The starting design is a 63-residue, three-helix minibinder against a calcium binding protein from Pseudonocardiaceae. Its second helix lies along a largely hydrophobic surface of the target, with the first and third making contacts on the flanks.

Target sequence: MTTAISADRLRQRFAKWDVDGSGTLERSDFEREAERVAGKFGAQPQSREAVALRDAFRNLFDFHAREAGVPPNGSVTEEQFIRINEKLMFSEGEASFNRVLRPVMQAIVGLCDRNDDGMINREEFIAYLQGVGVDQSAAQEAFRQIDTDNSGELTVDELLAAVRNFHYGKLDVPLLG

Starting binder sequence: MSAFDRHLQELREDRAEARRTGSGRAWFRVFIDTLIVIIIFIALRRRGGAPEVDEALRRYREQ

Predicted complex (target, then binder):
């Protein structure tokens, strides 16, 4: 009873927004997600980096709200959220999605106390892939596919595109092993 | 358990939830977690933490 009922009830609860149970996303939900992420780094809420992350998540919600045709203080359904993300992946090209996500990534880099341009060199990325179980020759090939300008470094946009394409099945690189 | 181990554990839990529910929000959280894990791994390796973070990834991989 507990296992079967728990799994079904958890699936229903998790499929809906956990705030008030409405099944919708509001600006505050994105702000709360930014606080969750900043908390992983132990950042003070008023720190420059935590504020930047919160602003980036607010802008991300505002993008979704605009695409859904609702005001910034309105609600976006989970179905709208999924469809807006899929539209960006398949219809409008990745540049718009990466433009909205770049500030999020830049804030995360700032939380990690990185004082560089956010570039990841070849050795570092290959070390990551080897860590998740990709052998060296496959990791070298994966870097080559992702490093589209052959600079020997990954830009923020290239990393964002790789992670996005991996999650949507368009990149055949096991970024999570 | 290191802080990086905690990030990896959270990623694994979030991946499991996303697979179970198929929720767009759950998969978006996994997307963010993936970025976080990669960025933290590189930042910690640059600061001389390579043995610790490499071992943490190995443990994550083997679970």
């Amino acid at each position: 009873m507990t296992t079967a009922i728990s799994a079904d009830r958890l699936r229903q609860r998790f499929a809906k927004w956990d705030v008030d149970g409405s099944g919708t996303l509001e600006r505050s939900d994105f702000e709360r997600e930014a606080e969750r992420v900043a908390g992983k780094f132990g950042a003070q809420p008023q720190s420059r980096e935590a504020v930047a992350l919160r602003d980036a998540f607010r802008n991300l919600f505002d993008f979704h709200a605009r695409e859904a045709g609702v005001p910034p203080n309105g609600s976006v359904t989970e179905e709208q959220f999924i469809r807006i993300n899929e539209k960006l992946m398949f219809s409008e090209g990745e540049a718009s999605f990466n433009r909205v996500l770049r500030p999020v990534m830049q804030a995360i880099v700032g939380l990690c106390d990185r004082n560089d341009d956010g570039m990841i060199n070849r050795e570092e990325f290959i070390a990551y892939l080897q860590g998740v179980g990709v052998d060296q020759s496959a990791a070298q090939e994966a870097f080559r596919q992702i490093d589209t300008d052959n600079s020997g470094e990954l830009t923020v946009d290239e990393l964002l595109a790789a992670v996005r394409n991996f999650h949507y099945g368009k990149l055949d690189v096991p970024l999570l092993g | 358990m290191s802080a990086f181990d905690r990030h990896l554990q959270e990623l694994r839990e979030d991946r499991a939830e996303a697979r179970r529910t198929g929720s767009g929000r759950a998969w978006f959280r996994v997307f963010i977690d993936t970025l976080i894990v990669i960025i933290i791994f590189i930042a910690l390796r640059r600061r001389g933490g390579a043995p610790e973070v490499d071992e943490a990834l190995r443990r994550y991989r083997e679970q």

All structures and binding effects here are computed rather than measured.

## Step 1: R29E and R47Y

Q: Do R29E and R47Y, both in helix 2, damage the interface?

A: Yes, predicted binding suffers. Binder position 29 trades a salt bridge with target E33 for likely repulsion. The tyrosine hydrogen bonds to target D113 and R114 instead of C112. The binder also shifts, losing its salt bridge to target K40. Neither change can be blamed alone.

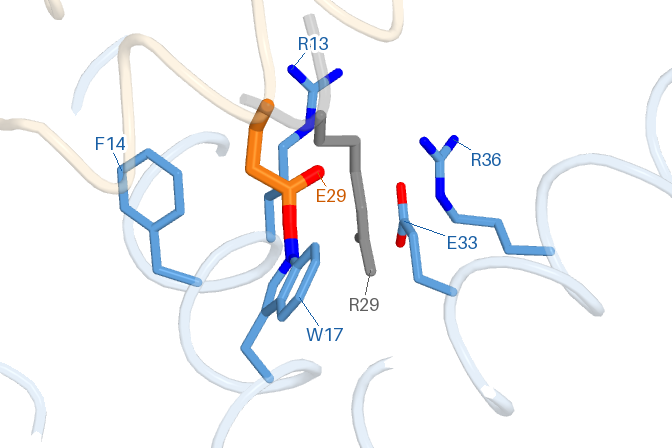
R29E near target W17, E33 and R36, with the old side chain gray, the new one orange and target residues blue. Only one of the repeated predictions is pictured each time, with dashes for its possible hydrogen bonds; the discussion ignores those that don't recur across predictions.

## Step 2: D33Y

Q: If we make D33Y in helix 2, do we lose affinity?

A: Yes, predicted affinity falls sharply. The aspartate has no consistent target contact, yet with tyrosine the binder cannot be placed reliably. The ring may be too bulky, but the contacts do not settle this.

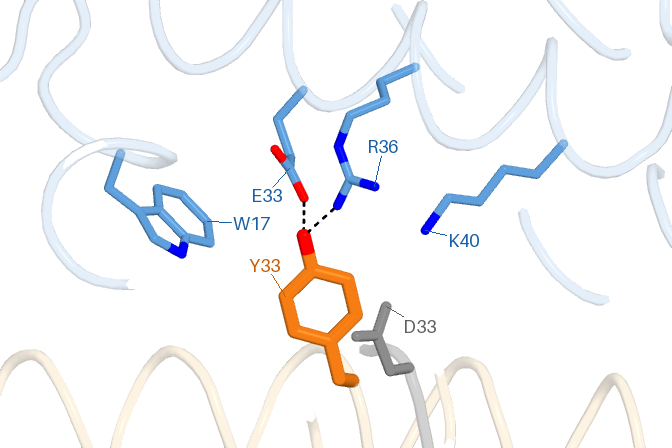
D33Y near target E33, R36 and K40.

## Step 3: E10N and R61E

Q: Would E10N in helix 1 and R61E in helix 3 strengthen the binder's grip?

A: No, the modelled grip weakens. Asparagine replaces the salt bridge to target K40 with hydrogen bonds to target R36 and K40. Glutamate cannot donate the hydrogen bonds that arginine makes to the target backbone at Q130 and G131. Either loss could matter.

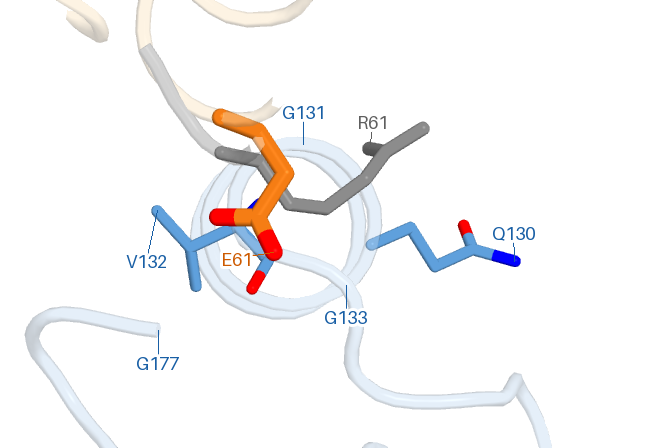
R61E beside target Q130, G131 and V132.

## Step 4: G24P and I36T

Q: Do G24P and I36T in helix 2 harm the interface?

A: No, they are predicted to benefit binding, and both are carried forward. Glycine only grazes target E78, F81 and I82, whereas proline rests against these and W17, and may steady the start of its helix. Threonine meets target F41 instead of V37 and I108. The credit belongs to the pair.

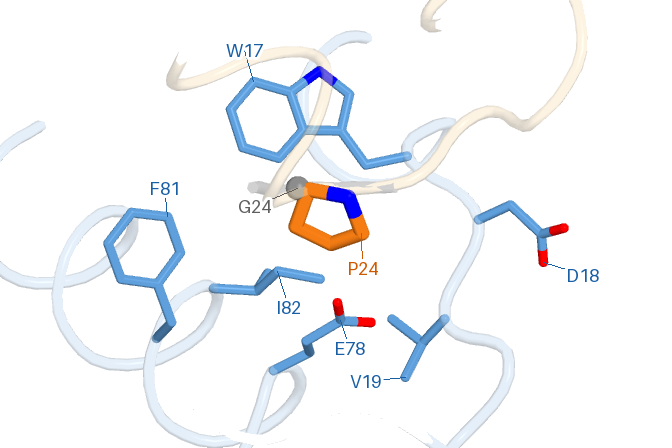
G24P among target W17, E78, F81 and I82.

## Step 5: L57F

Q: Does L57F in helix 3 cost affinity?

A: No, predicted affinity rises, and the change is kept. In the best design so far, leucine touches target Y128 and G131. Phenylalanine also reaches target V132, suggesting that the larger ring covers this patch more fully.

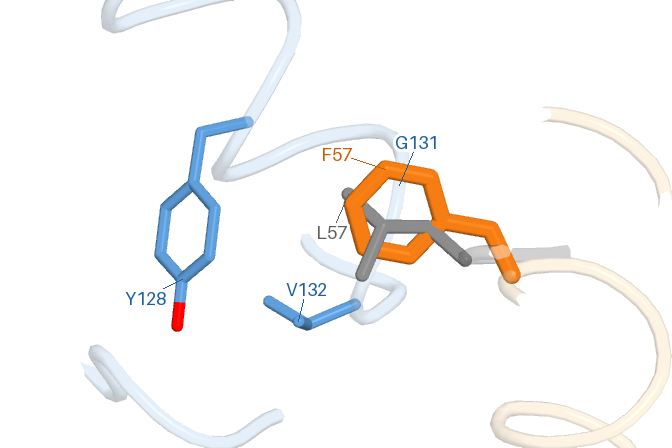
L57F beside target Y128, G131 and V132.

## Step 6: F31D

Q: Would F31D in helix 2 tighten the grip?

A: No, computed binding stays roughly where it is, so phenylalanine remains. Aspartate gives up target F97, L101 and L160, keeps V163 and H167, and forms a salt bridge with R164. That pairing may offset the lost hydrophobic contact.

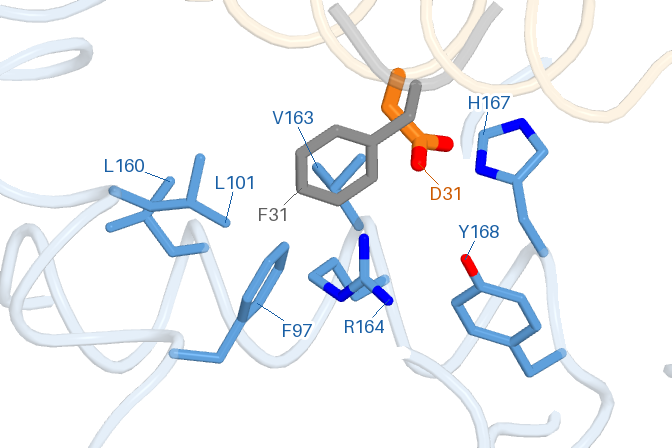
F31D among target F97, L101, R164 and H167.

## Step 7: I40E

Q: Can you tell me whether I40E in helix 2 damages the interface?

A: It is expected to help binding instead, and joins the best design so far. Glutamate keeps isoleucine's contact with target F41 and adds C112. It forms no salt bridge itself, but one appears between binder D14 and target R36, so the benefit may be partly indirect.

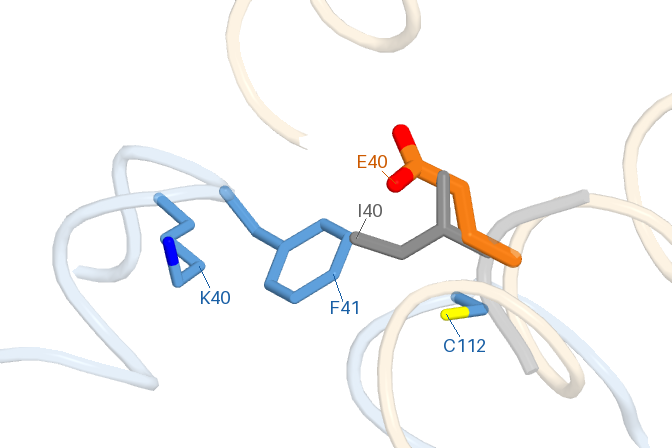
I40E near target K40, F41 and C112.

## Step 8: E17K

Q: If we make E17K in helix 1, does affinity drop?

A: No, predicted affinity holds, though the change is not adopted. Neither side chain makes lasting contact with the target, which probably explains why reversing the charge matters little.

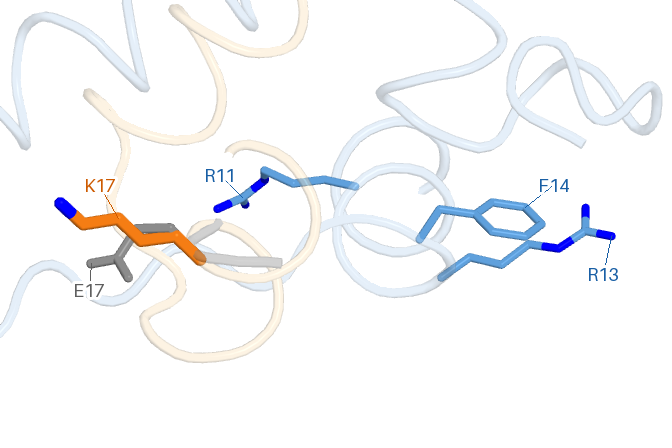
E17K with target R11, R13 and F14.

## Step 9: F41I and R47K

Q: Would F41I and R47K in helix 2 strengthen binding?

A: No, modelled binding is far weaker. Isoleucine keeps target Y128 but loses A127, and lysine drops arginine's hydrogen bond to the backbone of target C112. Binder Y60 also lets go of target L176. This step cannot separate the two changes.

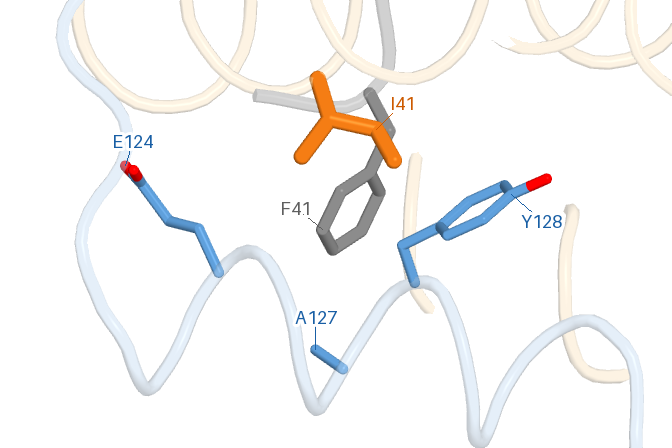
F41I beside target E124, A127 and Y128.

## Step 10: H7F and R29Q

Q: Do H7F in helix 1 and R29Q in helix 2 damage the interface?

A: Yes, binding is predicted to suffer. Phenylalanine still lies against target K40 and F41 but lacks histidine's hydrogen bond to the K40 backbone. Glutamine loses the salt bridge to target E33. That loss echoes step 1, though again a second change clouds the cause.

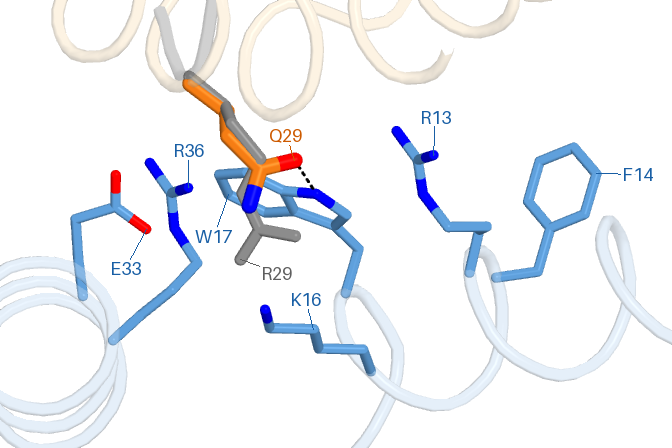
R29Q near target W17, E33 and R36.

## Step 11: R47L

Q: With R47L in helix 2, do we lose affinity?

A: No, computed affinity is about the same, and arginine stays. Leucine gives up the hydrogen bond to target C112 and finds no stable partner, so that bond appears dispensable.

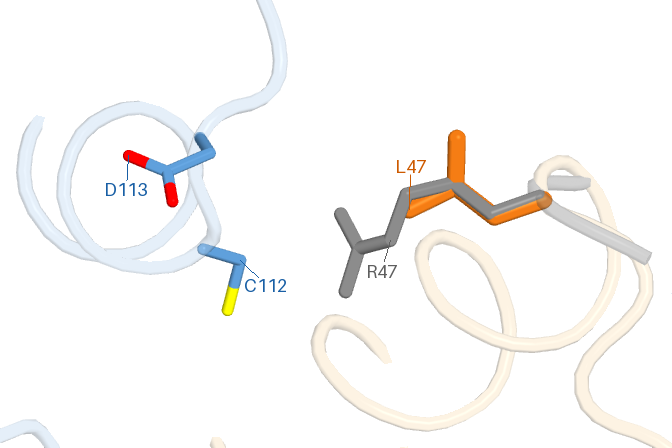
R47L near target C112 and D113.

## Step 12: G22S

Q: Would G22S, in the loop before helix 2, improve the grip?

A: No, predicted binding hardly moves, and glycine stays. Glycine has no persistent target contact, and serine only brushes target K16, W17 and V19, apparently too lightly to matter.

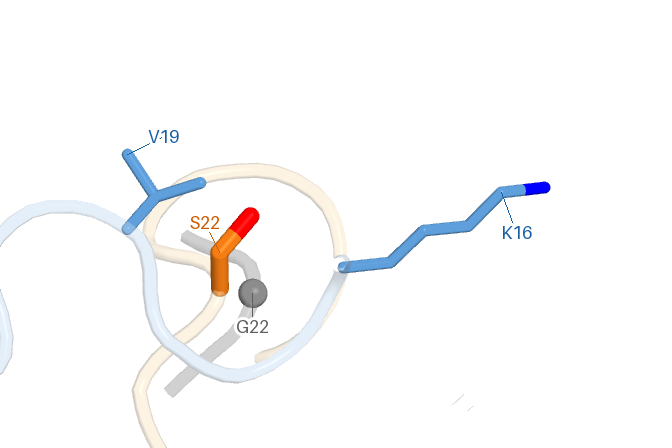
G22S near target K16 and V19.

## Step 13: V37M and I39F

Q: Do V37M and I39F in helix 2 hurt the interface?

A: Yes, modelled binding suffers. Methionine, like valine, merely skims target Y128. Binder I39 nestles among target M105, I108, V109 and C112; phenylalanine loses I108 and reaches G118, I120 and L159, while helix 1 sheds contacts. The ring may overfill the pocket, although it is not tested alone.

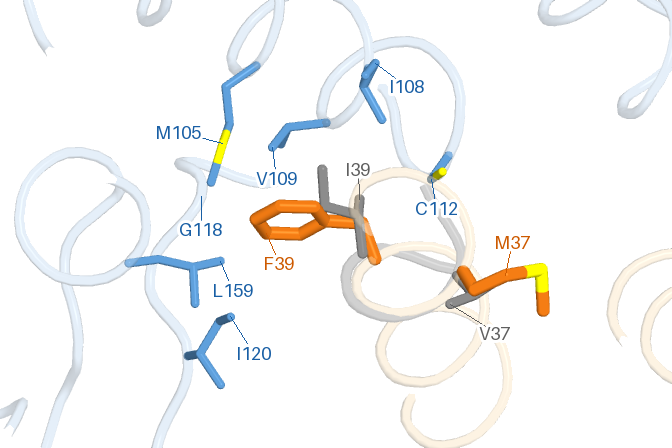
I39F and V37M with target M105, I108, I120 and L159.

## Step 14: F41M

Q: If we make F41M in helix 2, does affinity fall?

A: No, predicted affinity holds, and phenylalanine remains. Methionine keeps target Y128 and loses A127, just as isoleucine does, so that loss alone cannot explain step 9. Isoleucine's branched shape, or its combination with R47K, may be responsible there.

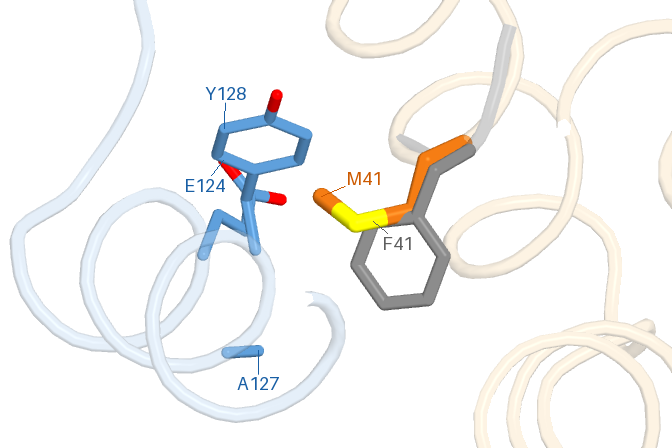
F41M beside target E124, A127 and Y128.

## Step 15: R25F

Q: Would R25F in helix 2 strengthen the hold on the target?

A: No, computed binding is much the same, so arginine is retained. Phenylalanine gives up a salt bridge to target E78 and a hydrogen bond to the T24 backbone. It keeps target L25 and adds D29 and F30, seemingly an even trade.

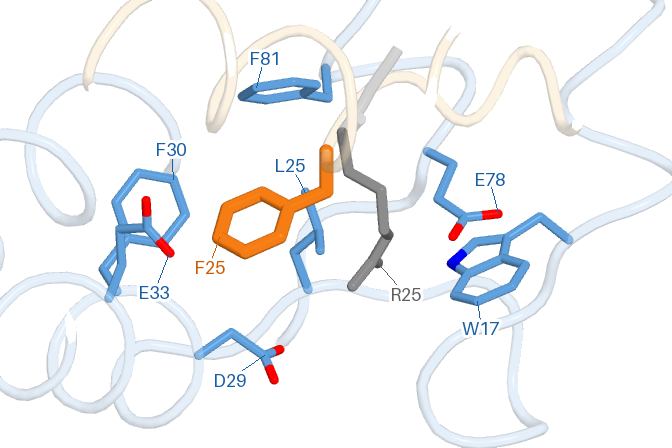
R25F among target L25, D29, F30 and E78.

## Step 16: E40D

Q: Does E40D in helix 2 damage the interface?

A: No, binding is expected to hold, and glutamate stays. The shorter aspartate touches target F41 but not C112, suggesting that the C112 contact is not the source of the gain in step 7.

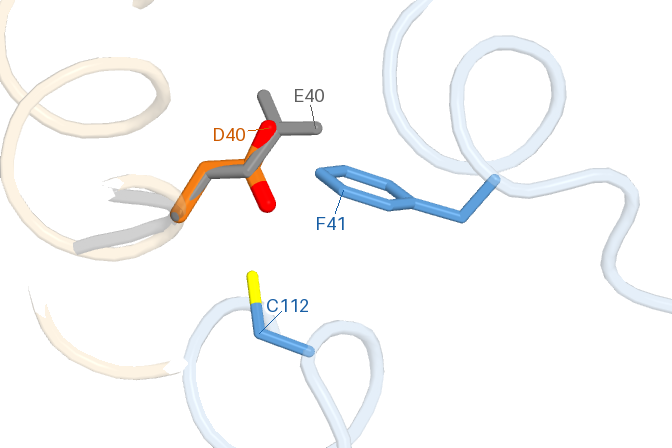
E40D near target F41 and C112.

## What this target wants

The best design overall carries G24P, I36T, I40E and L57F, and is predicted to bind far better than the start.

Final binder sequence: MSAFDRHLQELREDRAEARRTGSPRAWFRVFIDTLTVIIEFIALRRRGGAPEVDEAFRRYREQ

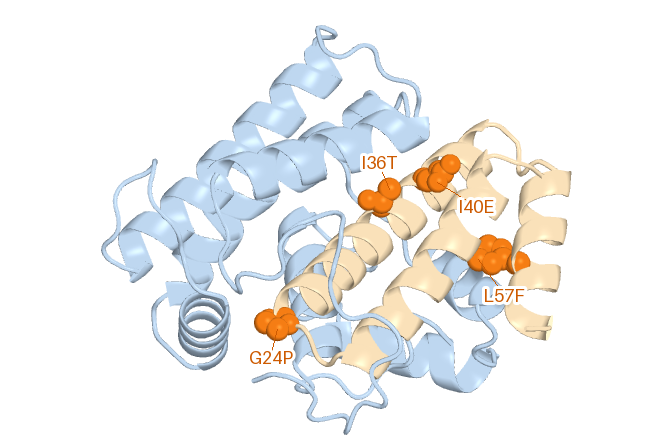
The final complex, with the target pale blue, the binder pale orange and side chains that differ from the start as orange spheres.

The predictions favor a hydrophobic face on helix 2, where binder F28, L35, I38, I39 and I42 meet target residues including F81, L160, Y128, M105 and I120. Around it, they favor an aromatic ring at binder position 57, an acid of either length at 40, and proline at 24 together with threonine at 36.

Polar contacts at the edges look worth preserving: binder H7 and E10 with target K40, binder R29 with target E33, and binder R61 with the backbone of target G131. The evidence for each comes from paired changes. Binder positions 17, 22, 25, 31 and 47 tolerate the single changes tried, and 41 accepts methionine.

The predictions argue most strongly against tyrosine at binder position 33, whose aspartate pairs with target R36 in the final design, and against F41I combined with R47K. They also disfavor I39F with V37M, even though the larger ring touches more of the target.